# Substitutions in a minibinder against a predicted nucleotidyltransferase

The target was a predicted nucleotidyltransferase from unclassified *Candidatus* Kentron.

Target sequence: MPSGCVNEYNFAMPTLLPQPYLSRLRQLLAAHAPDAEVWAYGSRVKGSANDTSDLDLVLRDPEDPTRPQKNLPRLTSEIADSTIPILVDVLDWARLPKGFRDEIRKAYVVISPTSHEAELIHGP

Starting minibinder: MSRYDRIMLDYFRRNPEELRFILARIRRKVRGRLRLDGVDDPGRRRRLARLLYREYVVGFFRSIGKSILEARLAQ

Backbone model:
Amino acid sequence: MPSGCVNEYNFAMPTLLPQPYLSRLRQLLAAHAPDAEVWAYGSRVKGSANDTSDLDLVLRDPEDPTRPQKNLPRLTSEIADSTIPILVDVLDWARLPKGFRDEIRKAYVVISPTSHEAELIHGP
Amino acid sequence: MSRYDRIMLDYFRRNPEELRFILARIRRKVRGRLRLDGVDDPGRRRRLARLLYREYVVGFFRSIGKSILEARLAQ
């Protein structure tokens, strides 16, 4: 089934965040939620964002999407303490109402790595 | 009251958990933006919080109302 996943190769990663901040974000995600698949959604994915728009993320367990994320408070705190200059809002897929999950599925980008996906996200 | 407003009110009357989720999320976003902006004066901070809250409310309910209407048209 085609998901709402926007083509990662046509959706330049810098439109989510400039590279120093995206690199820092990915380090924090790897450190605190290494087993989660991370989806970006909202205005930065839909093309309606500007430089000050929030970055909306959701963490999802790819093995069992009903399973809650354990480290979300720590991850959120570490992002807030970082030098990233915009609000990065992080949700737990397992705790979303169904209507929100349905809306996110319409348009999202995977930004977290598995080993293979990390290689796909390195550009530019 | 517009038909749009009535549709939204009816939806959230039937789905109070979604409304609570949205409002809680808006409050978290306001808190996050206040922390990021670093305004220390309590009066200025309260005024900024009210502005941010209003902007998030307008944005979220405009977006959600559009989605609800689209779902009804697909019936």
């Amino acid at each position: 089934m085609p998901s709402g996943c926007v083509n990662e190769y046509n959706f330049a990663m810098p439109t989510l965040l400039p590279q120093p901040y995206l690199s820092r974000l990915r380090q924090l995600l790897a450190a605190h939620a290494p087993d989660a698949e991370v989806w970006a959604y909202g205005s930065r994915v839909k093309g309606s964002a500007n430089d000050t728009s929030d970055l909306d993320l959701v963490l999802r367990d790819p093995e069992d999407p009903t399973r809650p994320q354990k480290n979300l408070p720590r991850l959120t705190s570490e992002i807030a303490d970082s030098t990233i200059p915009i609000l990065v809002d992080v949700l737990d897929w397992a705790r979303l109402p169904k209507g929100f999950r349905d809306e996110i599925r319409k348009a999202y980008v995977v930004i977290s790595p598995t080993s293979h996906e990390a290689e796909l996200i390195h550009g530019p | 009251m517009s038909r749009y407003d009535r549709i939204m009110l009816d939806y959230f009357r039937r789905n109070p958990e979604e409304l609570r989720f949205i409002l809680a999320r808006i409050r978290r976003k306001v808190r996050g933006r206040l922390r990021l902006d670093g305004v220390d004066d309590p009066g200025r901070r309260r005024r900024l919080a009210r502005l941010l809250y209003r902007e998030y409310v307008v944005g979220f309910f405009r977006s959600i109302g559009k989605s609800i209407l689209e779902a009804r048209l697909a019936q």

All structures and binding outcomes were predicted by computer, and none was measured.

## E18F, F21Y and L36I

In the starting design, the initial baseline, binder E18 rested on target P97, F21 on target L91, L96, P97 and F100, and L36 on target P85, I86 and L87. Substituting all three was predicted to be strongly deleterious. The binder shifted: Y21 left target L96, P97 and F100 and hydrogen-bonded to the D92 backbone, while binder R25 and K29 lost their salt bridges to target D56. The added hydroxyl may have suited this nonpolar patch poorly, although its effect was not isolated.

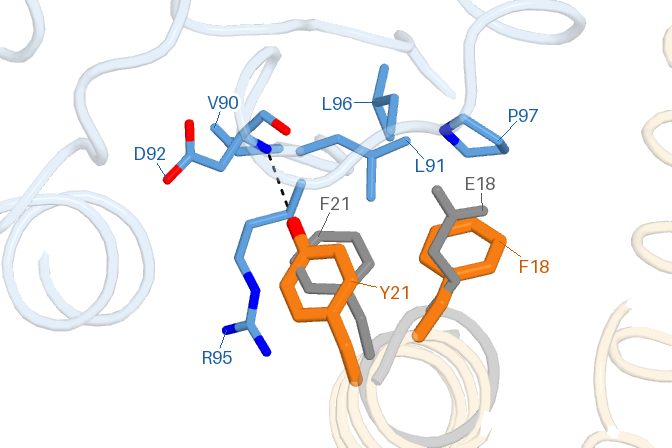
F21Y and E18F (old side chains gray, new orange) beside target L91, D92, R95 and P97 (blue), with the old binder superimposed on the new pose. The close-ups each come from a single predicted structure, whose polar contacts are dashed; the text counts only contacts that most of the models share.

## I22N, Y56H and S67A

Binder I22 touched target F100, while Y56 and S67 hydrogen-bonded to target D54 and E103, respectively. The modelled interaction got weaker in this candidate. N22 still reached F100, but neither H56 nor A67 kept its hydrogen bond, which probably contributed.

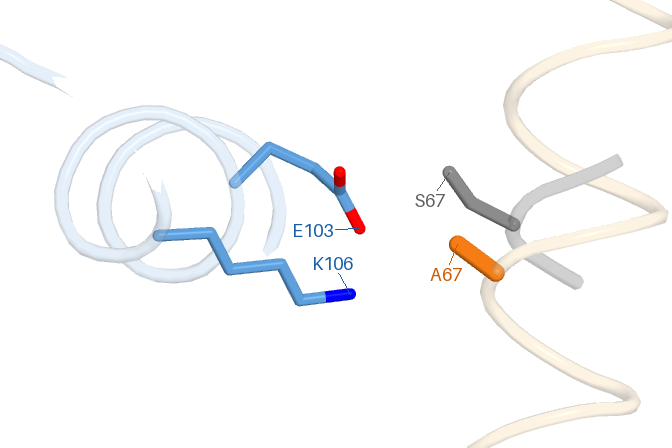
S67A near target E103 and K106.

## G32M and S67L

Binder G32 only grazed target L87, and S67 hydrogen-bonded to target E103. Larger nonpolar residues here made the modelled interaction much weaker. M32 settled against L87, but this apparently did not compensate for possible crowding or for leucine's inability to hydrogen-bond to E103.

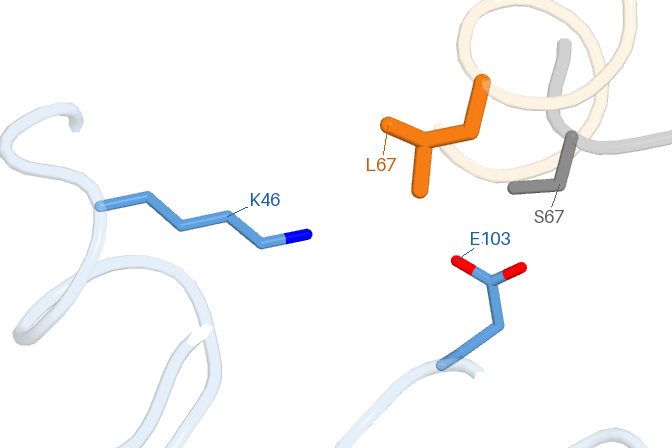
S67L near target K46 and E103.

## R25A and K29I

Binder R25 hydrogen-bonded to target Y41 and formed salt bridges with D56 and D89, while binder K29 paired with target D54 and D56. The substitutions were predicted to be highly deleterious. No reliable binding pose emerged, plausibly because the aspartate cluster had lost its positive partners.

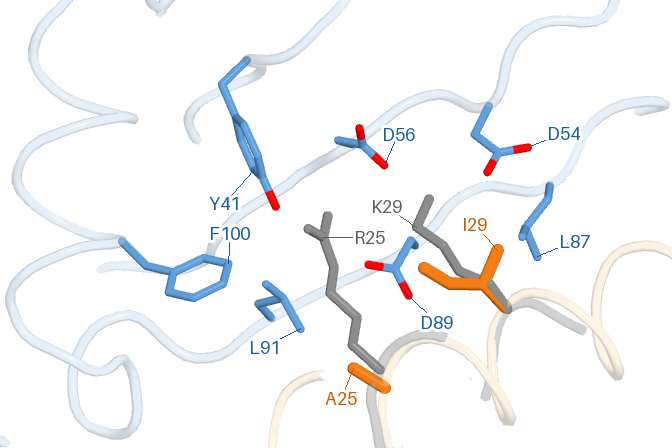
K29I and R25A superimposed on the baseline pose, near target Y41, D54, D56 and D89.

## L36F and S67N

Binder L36 lay against the target's P85–L87 loop, and S67 bonded to target E103. With both enlarged, the modelled interaction weakened greatly. Yet F36 retained the loop contacts and N67 hydrogen-bonded to target E103 and K106, so the contacts did not explain the result.

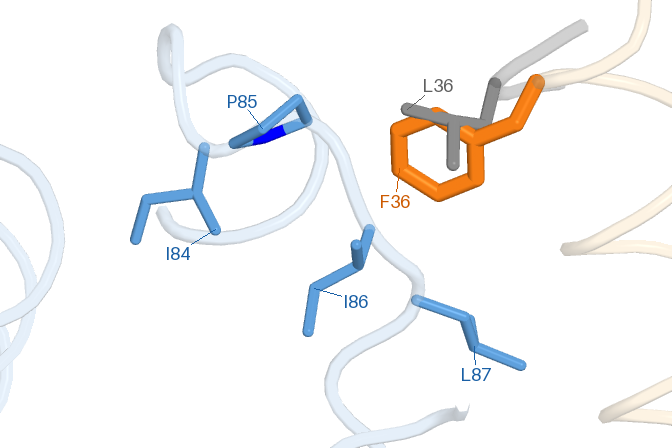
L36F beside target I84, P85, I86 and L87.

## F21L, R25D and R33Q

Binder F21 occupied the nonpolar patch around target F100, R25 paired with target D56 and D89, and R33 leaned on target L87. A strongly deleterious effect was predicted, and the candidate could not be placed with confidence. D25 may have been repelled by the target's aspartates, and leucine may have underfilled the patch.

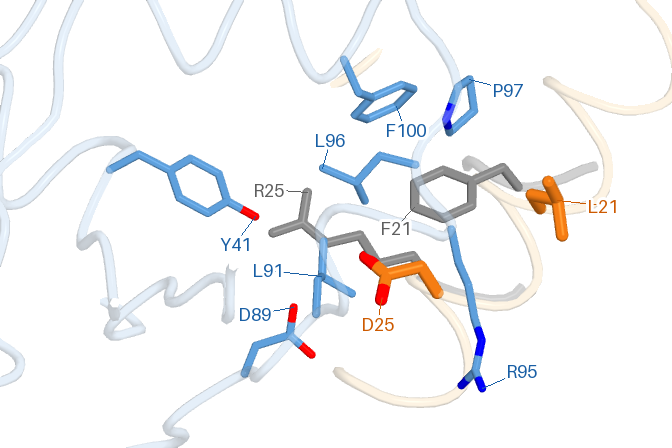
R25D and F21L overlaid on the baseline pose, near target Y41, D89, L91 and F100.

## R25V and Y56H

This candidate replaced binder R25, the partner of target Y41, D56 and D89, and binder Y56, which hydrogen-bonded to target D54. The pair was predicted to be deleterious. V25 touched only target L91 and H56 scarcely reached D54, suggesting that polar contacts were lost without adequate replacement.

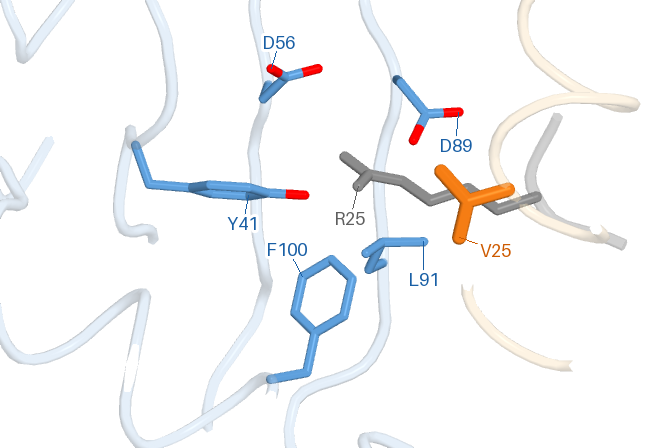
R25V near target Y41, D56, D89 and L91.

## R28Q and K29L

Binder R28 brushed target L91, whereas K29 bridged target D54 and D56 and lay along L87 and D89. Removing both charges left the modelled interaction far weaker and the pose uncertain. As with K29I, a hydrocarbon side chain probably made a poor partner for the carboxylates.

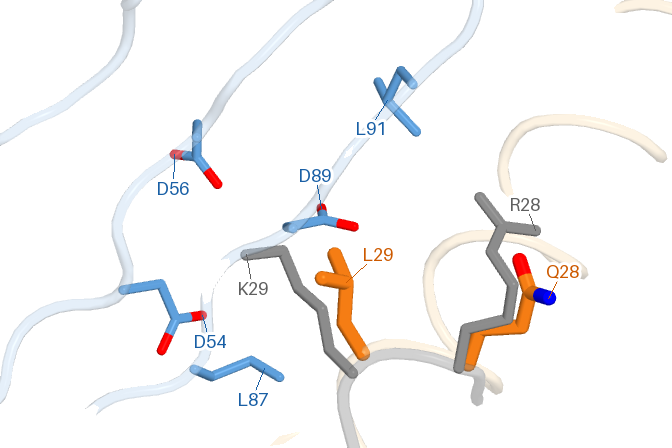
K29L and R28Q near target D54, D56, D89 and L91.

## E18V and K29E

Binder E18 contacted target P97, and K29 paired with target D54 and D56. Their substitution was predicted to be severely deleterious, yielding no dependable complex. Reversing the charge at position 29 likely turned attraction into repulsion.

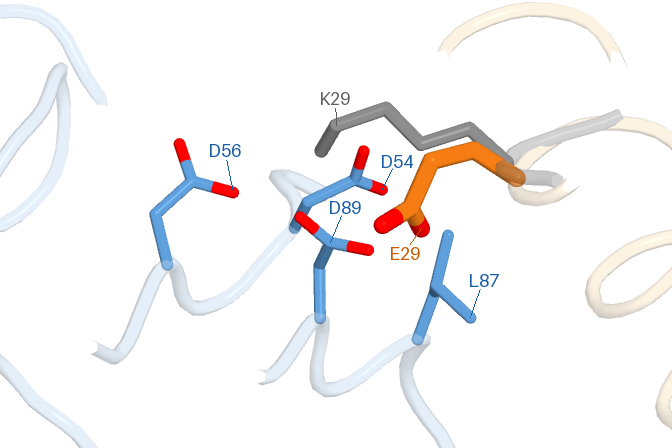
K29E overlaid on the baseline pose, near target D54, D56 and D89.

## E18K and S67F

Lysine replaced binder E18, next to target P97, and phenylalanine replaced binder S67, the partner of target E103. The modelled interaction became much weaker, with no trustworthy pose. K18 may have been unfavorable near target K98, and F67 could not supply serine's hydrogen bond.

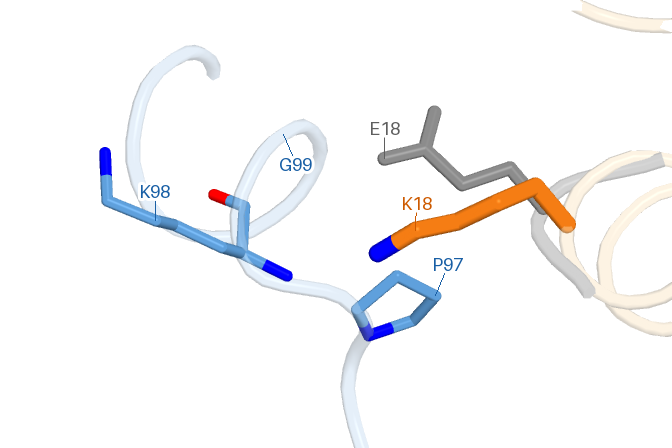
E18K superimposed on the baseline pose, beside target P97, K98 and G99.

## R25M and S63E

The baseline was still the starting design, in which binder R25 engaged target Y41, D56, D89 and L91, and binder S63 had no stable target contact. These substitutions were predicted to be beneficial, and both entered the baseline.

M25 nestled against target F100, and E63 formed a salt bridge with target K46. Binder R28 and R33 now paired with target D89 and D54, respectively, perhaps covering for the missing arginine. Methionine's nonpolar reach, the E63 salt bridge or both could have produced the gain.

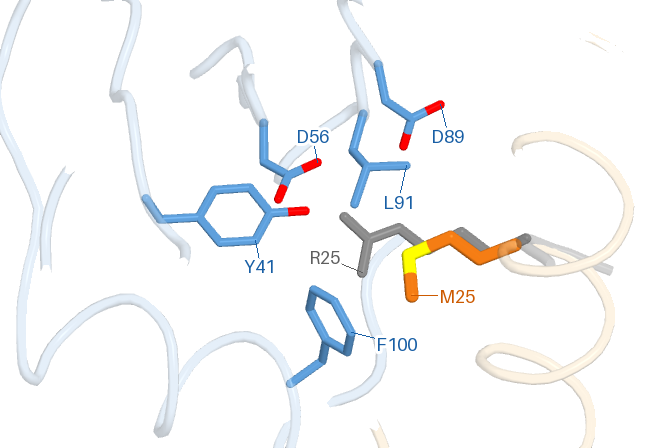
R25M near target Y41, D56, D89, L91 and F100.

## F21M and L36A

In the new baseline, binder F21 contacted target L91, L96, P97 and F100, and binder L36 met target I86 and L87. The modelled interaction weakened sharply on substitution. The pose was unresolved, but losing the aromatic ring and shortening the leucine probably reduced nonpolar burial at both patches.

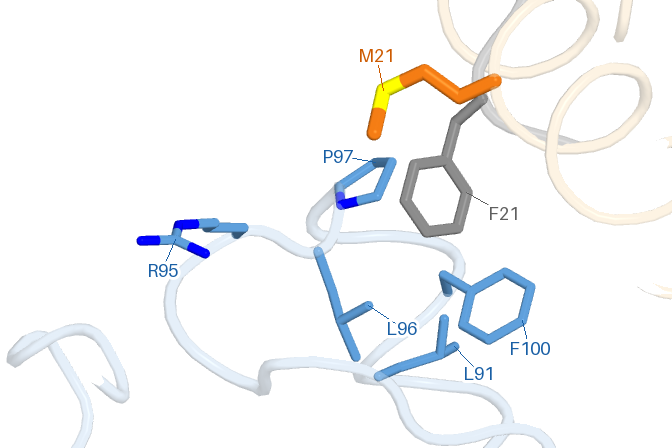
F21M overlaid on the baseline pose, among target L91, L96, P97 and F100.

## K29Y and S67R

Binder K29 bridged target D54 and D56, while S67 hydrogen-bonded to target E103 and K106. This combination was predicted to be strongly deleterious and gave no credible pose. Tyrosine lacked the charge to complement the aspartates, and arginine may have been too bulky or repelled by K106.

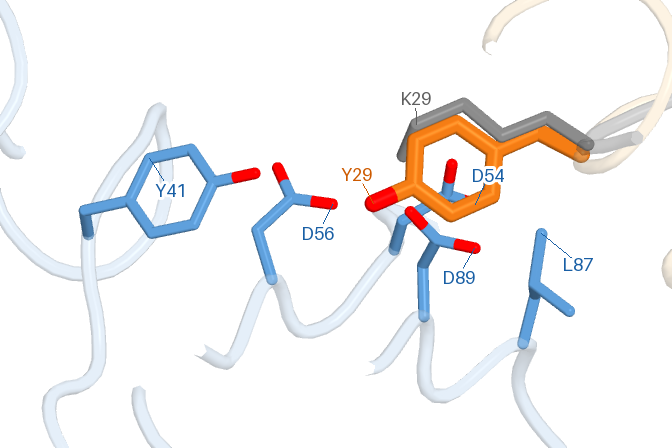
K29Y superimposed on the baseline pose, near target Y41, D54, D56 and D89.

## E18Q and R33W

Binder E18 lay against target P97 and G99, and R33 paired with target D54 while touching L87. Neutralizing both gave a far weaker modelled interaction and an uncertain placement. Tryptophan could not keep the salt bridge, and the charge of E18 may also have mattered, since glutamine is similar in shape.

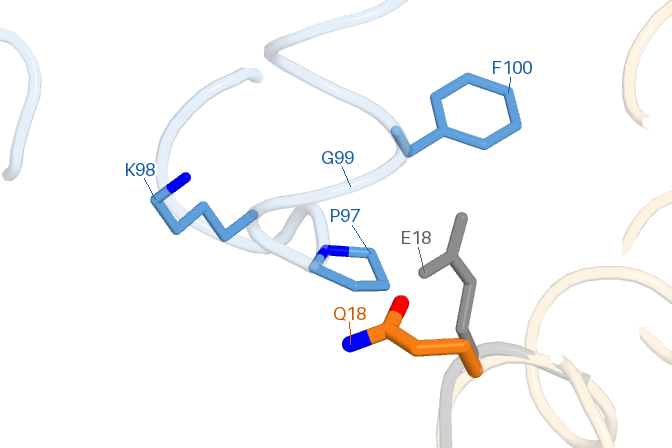
E18Q overlaid on the baseline pose, beside target P97, K98, G99 and F100.

## F21Q, R28W and K29F

Binder F21 filled the patch around target F100, R28 paired with target D89, and K29 with target D54 and D56. The predicted effect was highly deleterious, and no convincing complex formed. The chemistry was likely mismatched at both sites, with an amide facing nonpolar residues and aromatic rings facing carboxylates.

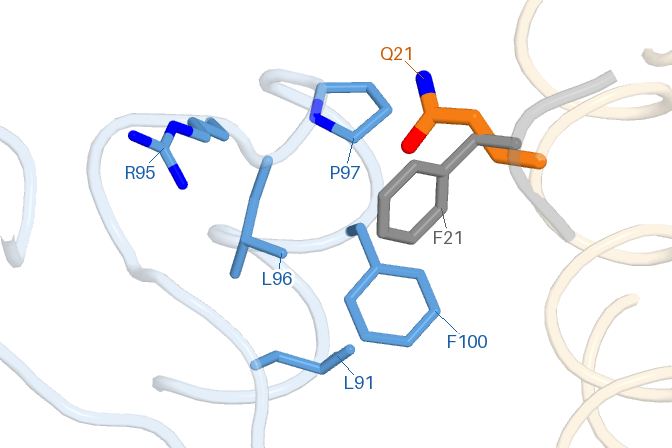
F21Q superimposed on the baseline pose, among target L91, L96, P97 and F100.

## E18S, F21L and K29E

Binder E18 and F21 both touched target P97, and binder K29 faced the aspartate cluster. In this candidate the modelled interaction was much weaker, and the binder's position was unreliable. Repulsion of E29 was a plausible cause, possibly compounded by the smaller residues at 18 and 21.

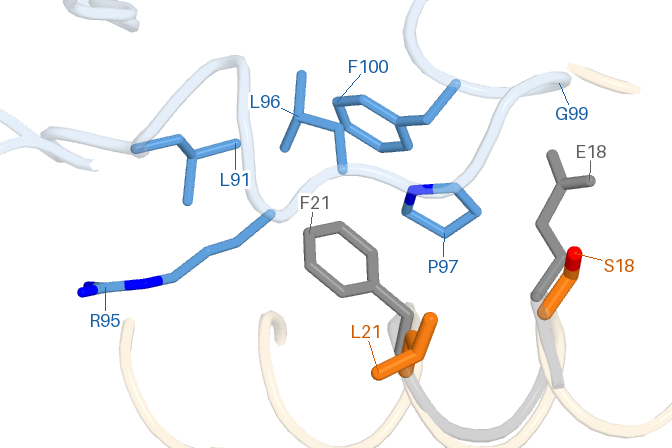
F21L and E18S overlaid on the baseline pose, near target L91, P97, G99 and F100.

## Y4M, I68L and R72Y

Binder Y4, in the first helix, and I68 and R72, in the third, made no lasting contact with the target. Their substitution was predicted to be beneficial, and the candidate became the baseline.

The new residues also lacked stable target contacts. Elsewhere, binder E18 gained hydrogen bonds to the backbone of target K98 and G99, and binder K29 added a salt bridge to target D89, while binder L36 lost contact with target L87. The substitutions may have adjusted how the helices sat together, but the contacts offered no direct explanation.

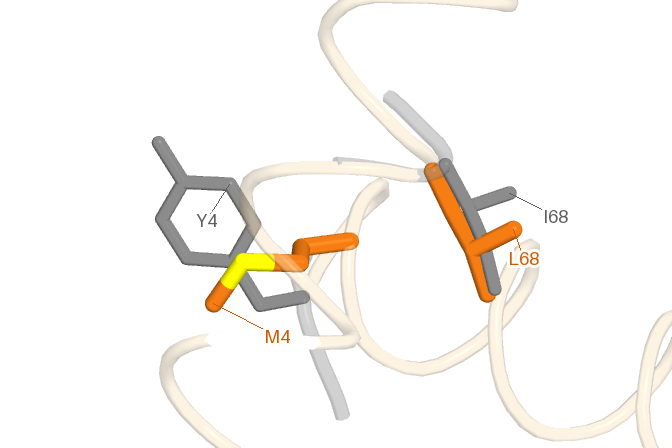
Y4M and I68L, with no target residue near enough to show.

## The final design and the target's preferences

The best design carried Y4M, R25M, S63E, I68L and R72Y. Its interface was confidently predicted, and its modelled interaction was far stronger than that of the starting design.

Final sequence: MSRMDRIMLDYFRRNPEELRFILAMIRRKVRGRLRLDGVDDPGRRRRLARLLYREYVVGFFREIGKSLLEAYLAQ

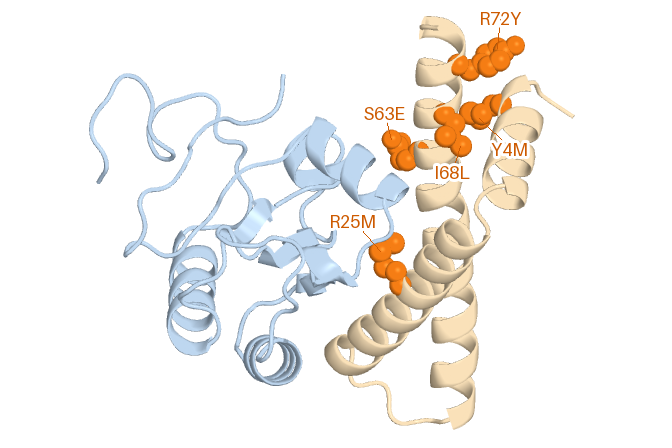
The final complex, with the target pale blue, the binder pale orange and the substituted side chains as orange spheres.

The predictions favored a binder whose second helix presented positive charge to target D54, D56 and D89. Binder K29 was central, flanked by R28 and R33, and every candidate that replaced it lost a reliable pose, though always alongside other substitutions. On either side, the target preferred nonpolar residues: binder F21, I22 and M25 at the patch around target F100, and binder L36 against target P85 and I86. Arginine at position 25 was dispensable, at least when methionine arrived with E63.

Polar contacts completed the favored interface. Binder E18 met the target's K98–F100 backbone, binder R35 and E63 paired with target D81 and K46, binder Y56 hydrogen-bonded to target D54, and the binder's small S67 to target E103 and K106. Although no substitution was tested alone, the predictions argued against acidic residues at binder positions 25 or 29, uncharged residues at 29, larger residues at 67, and the replacement of E18, F21 or L36.